The target is an ABC transporter substrate-binding protein from Inhella sp., possibly a single domain of it.

Target sequence: MKTSILRHPSLAALLLALGLGSAQAQNAWIVGQSAPLTGSNAAFGQDIRDGALAYFKSVNAQGGVAGAPIELVTLDDQNQRETAGENTTKLLQTRGLVALFGYASATLSLDAMPQAEKAGVLFFAPFS

Starting minibinder: SALDEAKEKLKELFKISLDPNSSVAEINKAFPDFLEALVEFRKDVIKSKDFDQMEEFKKERKKLQKENRDEVIERVASS

A model of the two together, with the target as the first chain:
Amino acid sequence: MKTSILRHPSLAALLLALGLGSAQAQNAWIVGQSAPLTGSNAAFGQDIRDGALAYFKSVNAQGGVAGAPIELVTLDDQNQRETAGENTTKLLQTRGLVALFGYASATLSLDAMPQAEKAGVLFFAPFS
Amino acid sequence: SALDEAKEKLKELFKISLDPNSSVAEINKAFPDFLEALVEFRKDVIKSKDFDQMEEFKKERKKLQKENRDEVIERVASS
């Protein structure tokens, strides 16, 4: 790193500021999700997950984005707000995570959104 | 510019994501489109070393994420 870069964030810090994770994260674009997979509302949570998996599989078959696949990691929150918050904490520790997606309700999103913002990770498509 | 494209795709992603009339297919398409624009923006910043553009994007992202959070909170409060 040259001395002129000391006035600017390092490349790794720049990638984190853009929500792309570390420079090594280009092996895959990891999207995290908390959704009900069991318990109440499980059918809806499974539908969100399965629709995204099918679409990302199609994108990946065409070469992914910038040569890297998009991968979805879904954790079961049983439609419980507290569990969605805990799942979010775990997902934010995932290497290569670039976004959180598809939480099954606004209520399930309440503990997740502040965590994503603090971590500089995009949070999109909360369902209502 | 690559900066402008990344900002516009991010705005569009949030707009589509929050619209109750959006289909799952529209949402799923908007995310890879944004990711591609973001990758091109990242490449442009690395090549040009114009790190002020990163600060501008970061400000827009923070603004949009706050607006997104405020909308979600409002929906919970009015339900």

All structures and effects on binding described here come from computed models of the complex, not from measurement.

The first variant changes the starting design, the initial template, by I46N and V76A, and predicted binding is reduced. In the binder's second helix, I46 rests against target L11, whereas the polar asparagine finds no lasting partner. In its third helix, alanine still reaches target A106 and L110, though with less side chain than valine. Either loss of nonpolar surface could be responsible.

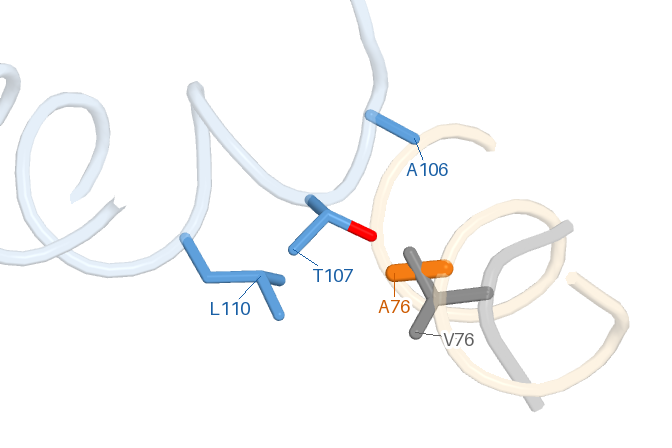
V76A beside target A106, T107 and L110, with the old side chain gray, the new one orange and target residues blue. Dashes in these pictures mark polar contacts in a single prediction; some don't hold up in repeat predictions, and the text doesn't count them.

With S17E and L35M, the binder is far less likely to bind, by the model, and cannot be placed reliably. In the template, S17 of the first helix sits against target A125, and binder L35 lies among target W29, V65 and I70. A larger, charged glutamate may not fit the first site, or flexible methionine may fill the second poorly, but no new contacts are available to decide.

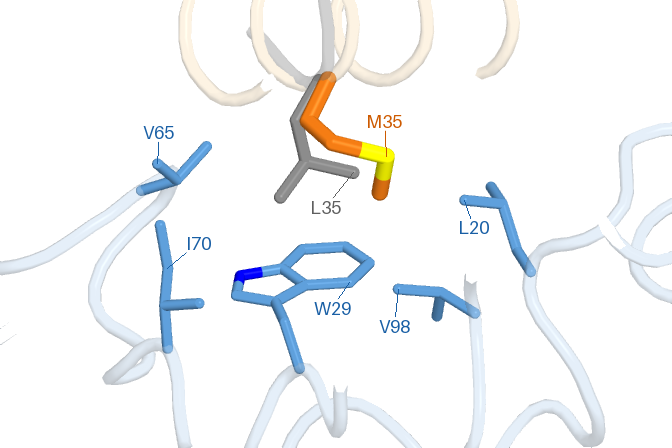
L35M, with the variant laid onto the earlier pose, near target L20, W29, V65, I70 and V98.

Combining F31H with K49I greatly reduces predicted binding and leaves no trustworthy pose. Binder F31, in the second helix, occupies a hydrophobic pocket formed by target V31, F56, A99 and F124, while binder K49 is a loop residue without a regular partner. Burying a polar histidine ring is the likelier problem, although the changes are not separated.

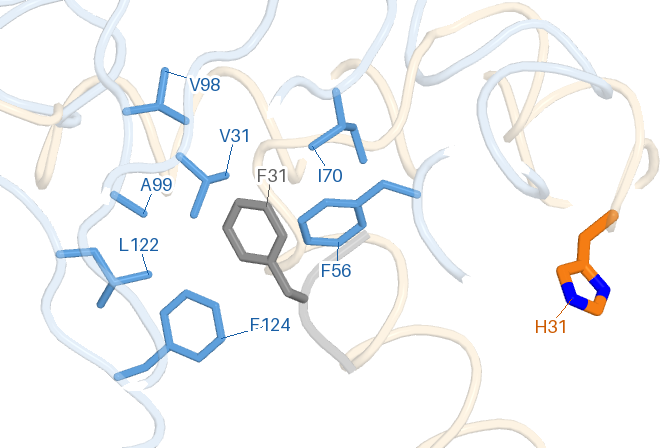
F31H, with the variant laid onto the earlier pose, among target V31, F56, I70, V98, A99, L122 and F124.

The variant carrying R42N and Q65I is expected to be a weaker binder. The long arginine in the second helix lies against target L18 and L20, whereas asparagine meets L11 and L14 instead. Isoleucine in the third helix firms up a marginal contact with target E117 and L122, but cannot hydrogen bond through its side chain. Binder F51 and M54 also lose their hold on the target's N-terminal leucines.

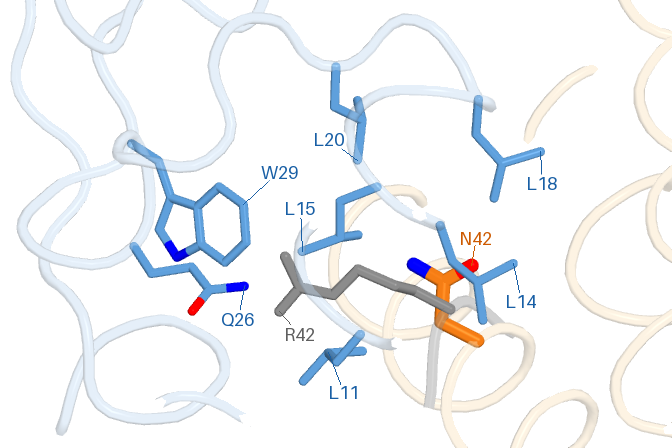
R42N near target L11, L14, L15, L18, L20, Q26 and W29.

R42I, made alone, reduces predicted binding. Isoleucine looks suited to this leucine-rich stretch and touches target L11, L14, L15 and L18. However, arginine's contact with target L20 disappears, as does that of binder I27 with target F124. Arginine's reach may matter more here than added hydrophobicity.

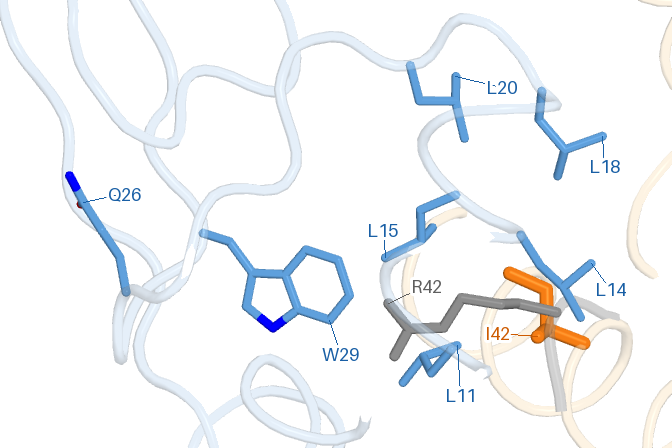
R42I with target L11, L14, L15, L18, L20, Q26 and W29.

Enlarging a first-helix residue by L13W makes the binder less likely to bind, by the model. Tryptophan keeps leucine's contact with target F124 and extends to F101, and binder N28 and R61 gain partners too. The contacts do not explain the decline, though the bulky ring may be awkward to accommodate.

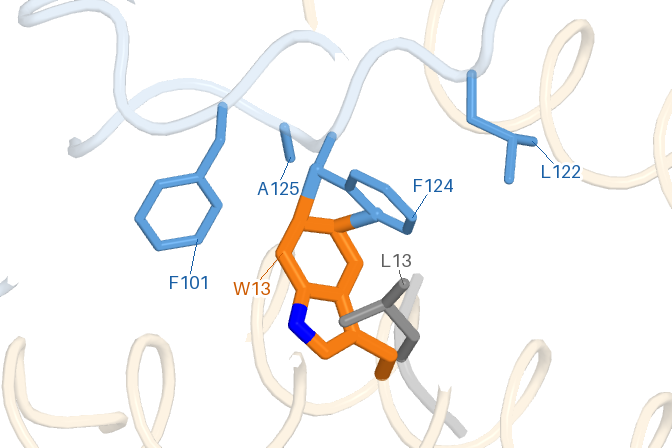
L13W against target F101, L122, F124 and A125.

Predicted binding is reduced when F57V and Q65F are introduced into the third helix. Neither residue at binder position 57 engages the target steadily. The new phenylalanine settles on target M113, P114 and E117, and binder R61 gains a salt bridge to E117. Meanwhile, binder R69 loses its own bridge to E117, and binder N68 loses its hydrogen bond to the backbone of target F123. A large ring may disturb this polar network.

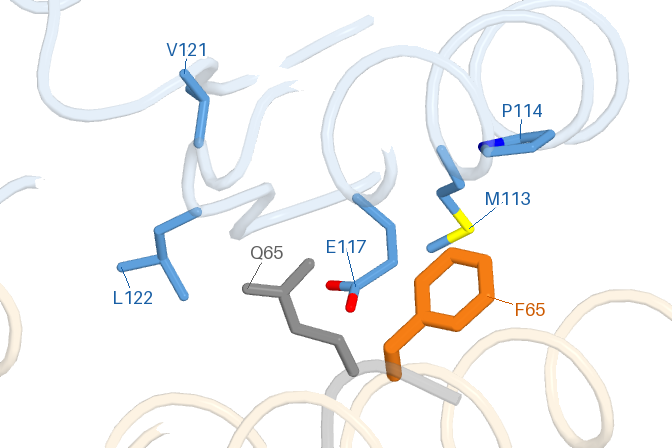
Q65F beside target M113, P114, E117, V121 and L122.

Changing two neighbors in the first helix, L13A and F14Y, gives what is expected to be a weaker binder. Alanine still touches target F124, and tyrosine still touches target L122. Farther away, binder V24 leaves target F127, and the hydrogen bond from binder N68 to target F123 is lost. The smaller side chain or the added hydroxyl may shift how the helices sit.

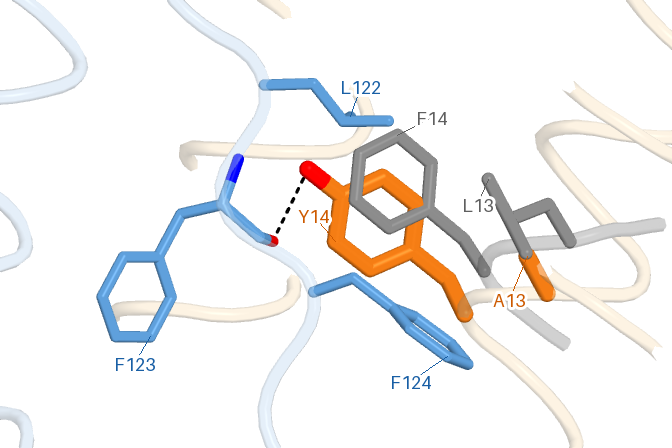
F14Y and L13A near target L122, F123 and F124.

A25K and E36K, both in the second helix, leave predicted binding essentially unchanged. Binder position 25 has no consistent target contact before or after, and K36 leans on target V65, which glutamate only grazes. Tolerance of a charge reversal suggests that this edge of the interface has little electrostatic preference.

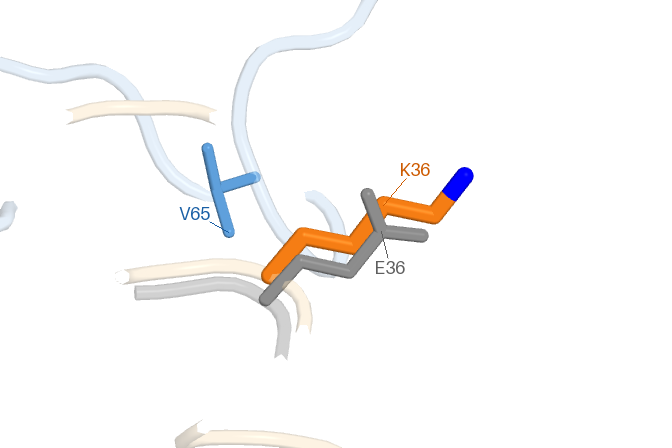
E36K next to target V65.

With R42Q and R69G, predicted binding is reduced. Glutamine contacts target L14, L15 and L18 but, like the other replacements for binder R42, misses L20. Glycine gives up the salt bridge to target E117 and most of the contact with M113, and it generally destabilizes helices. A new hydrogen bond from binder Q65 to the target F123 backbone apparently does not compensate.

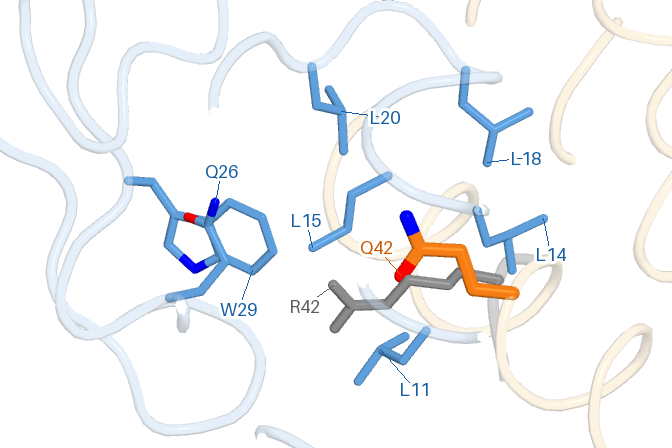
R42Q among target L11, L14, L15, L18, L20, Q26 and W29.

The variant with F31A and F34L is expected to be a much weaker binder. Of the pocket around binder F31, alanine reaches only target F124, while leucine at position 34 scarcely meets target L122. Both changes remove aromatic bulk from the second helix, probably leaving the hydrophobic center underfilled. Each replacement of F31 thus accompanies a large decline, though always with a second change.

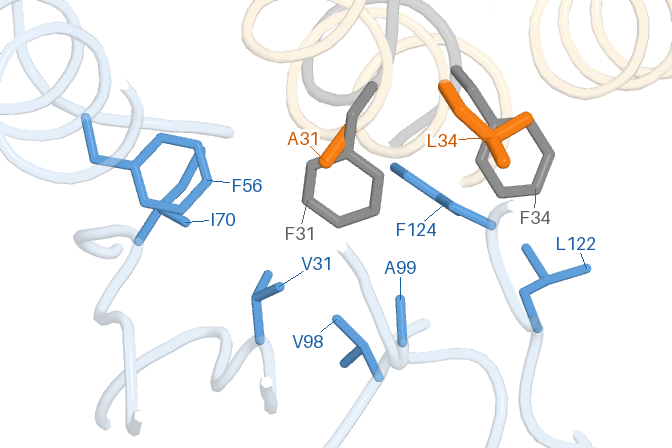
F31A and F34L facing target V31, F56, I70, V98, A99, L122 and F124.

N68Q and I73K, in the third helix, improve predicted binding. Glutamine retains the hydrogen bond to the backbone of target F123, and its extra methylene appears to let it rest on M113 and P126 as well. Lysine lies against target L110, presumably through its aliphatic stem, where isoleucine hardly reaches. Their separate contributions are unknown, and both are carried forward in the new template.

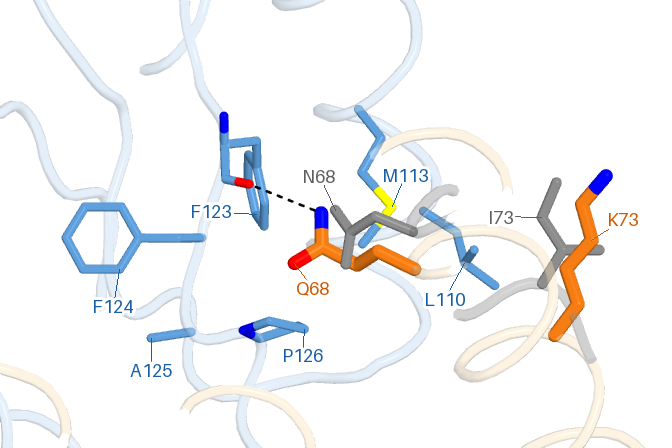
N68Q and I73K with target L110, M113, F123, F124, A125 and P126.

On this template, F51W and E55A leave predicted binding about the same and are not retained. Binder F51, in the third helix, touches target H8 and L14, but tryptophan keeps neither contact, and position 55 stays clear of the target. This particular hold on the target's N-terminal segment therefore seems dispensable.

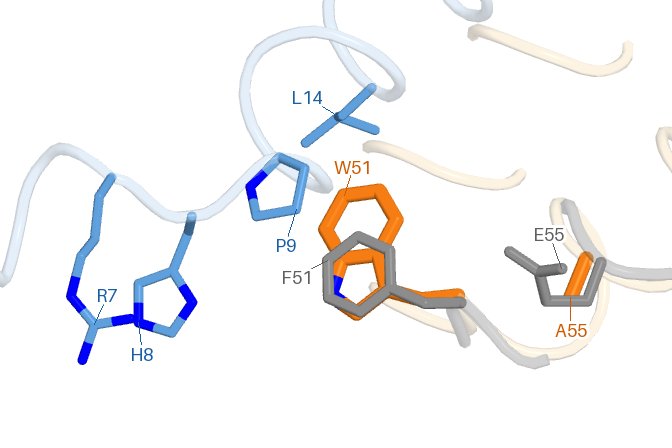
F51W and E55A near target R7, H8, P9 and L14.

The single change N28V, in the second helix, makes the binder more likely to bind, by the model. In the template, asparagine hydrogen bonds to the backbone of target G51, but otherwise sits among nonpolar and aromatic residues, A52, Y55 and F101. Valine gives up the bond and keeps those neighbors, while binder V24 gains target I48. The hydrogen bond apparently does not repay the cost of burying an amide here. V28 joins the template.

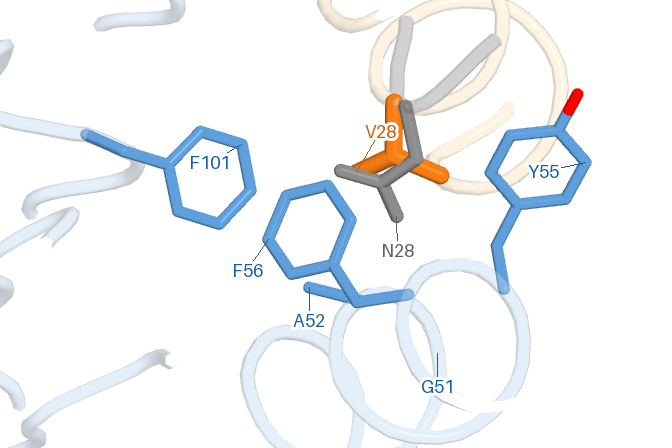
N28V among target G51, A52, Y55, F56 and F101.

Adding P32V and F57L yields what is expected to be a stronger binder. Valine keeps proline's contacts with target Y55 and V59 and exchanges I70 for F56, which binder V28 now reaches too. It also restores a backbone NH within the second helix, which may help that helix sit against the target. Binder position 57 remains without a stable contact, so P32V is the more plausible cause, though it is not isolated. Both changes enter the template.

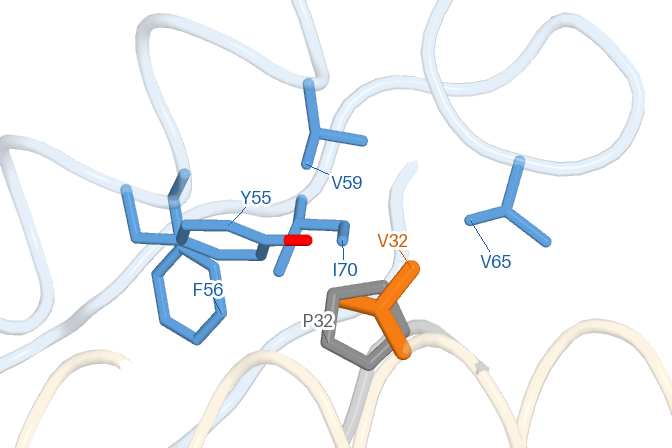
P32V against target Y55, F56, V59, V65 and I70.

Predicted binding is effectively unchanged by L13V and R61S, so the template stays. Valine preserves the contact with target F124. Serine, in the third helix, loses arginine's salt bridge to target E117 and its contact with G120, and only brushes L122. Either that bridge contributes little, or gains such as a hydrogen bond from binder S17 to the target A125 backbone offset it.

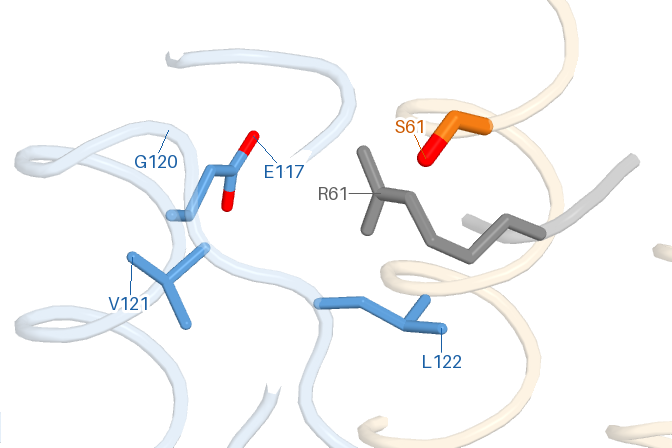
R61S beside target E117, G120, V121 and L122.

K62T, also in the third helix, makes the binder no more or less likely to bind, by the model, and is set aside. Threonine hydrogen bonds to target E117, which lysine only skims. At the same time, binder R61 trades its salt bridge with E117 for a hydrogen bond to the target G120 backbone. These polar arrangements seem roughly interchangeable.

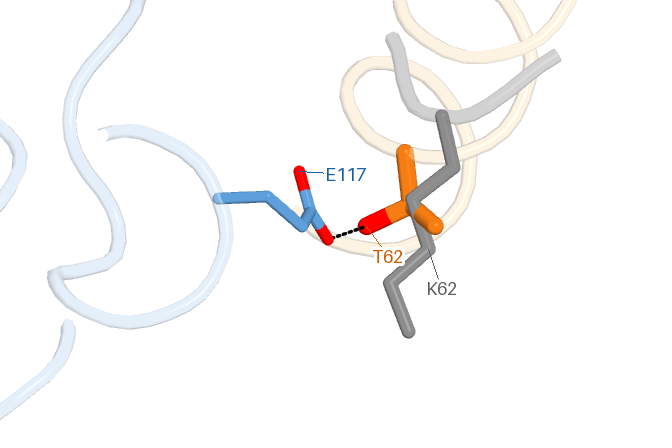
K62T next to target E117.

The variant with L35Q and V72T is expected to bind about as well as the template and is not adopted. Glutamine keeps target W29 but lets go of V65 and I70, the latter now reached by binder V32. Threonine, close to valine in shape, stays on target A106 and L110 and exchanges P126 for M113. Both sites tolerate some polarity, which casts suspicion on S17E in the earlier pairing with L35M, although the template was different then.

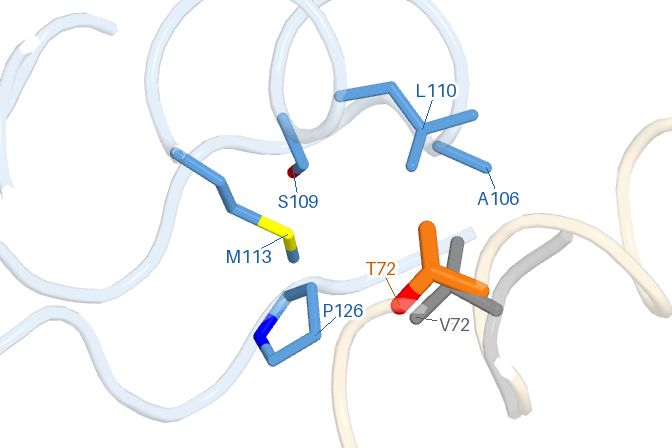
V72T with target A106, S109, L110, M113 and P126.

With K62V, predicted binding is unchanged and the template is kept. Valine, like lysine, makes only glancing contact with target E117. Since charged, polar and nonpolar residues fare alike, binder position 62 appears to matter little.

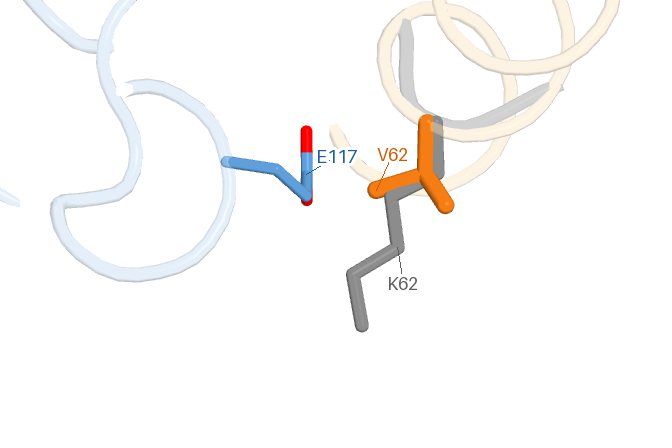
K62V beside target E117, with the old binder laid onto the new pose.

The best design overall carries N28V, P32V, F57L, N68Q and I73K. Its interface is modelled with confidence, and it is expected to be a much stronger binder than the starting design.

Final sequence: SALDEAKEKLKELFKISLDPNSSVAEIVKAFVDFLEALVEFRKDVIKSKDFDQMEELKKERKKLQKEQRDEVKERVASS

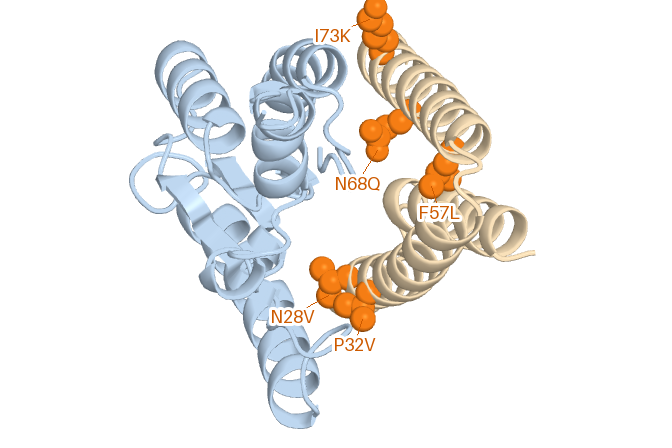
The final complex, with the target pale blue, the binder pale orange and side chains that differ from the start shown as orange spheres.

Against this target, the predictions favor a hydrophobic face on the binder's second helix. They favor phenylalanine at binder position 31, in the pocket of target V31, F56, A99, L122 and F124, flanked by binder I27 and F34. Compact nonpolar residues at 28 and 32 suit the target helix bearing A52, Y55, F56 and V59. In the binder's first helix, a medium aliphatic residue at 13 covers target F124, with F14 on target L122 and the small S17 on target A125.

Along the third helix, the models favor side chains that combine reach with a polar tip: binder Q65 and Q68 bonding to the target F123 backbone, R69 over target M113, and K73 on target L110. Binder positions 25, 36 and 62 look permissive, and no single pairing with target E117 appears essential.

The predictions argue against tryptophan at binder position 13 and isoleucine in place of R42. With less certainty, because these changes come in pairs, they disfavor a small or polar residue at 31, glutamate at 17, hydrophobic bulk at 65 and glycine at 69. An added contact or hydrogen bond is no guarantee of better predicted binding, which seems to depend more on matching each side chain to its surroundings.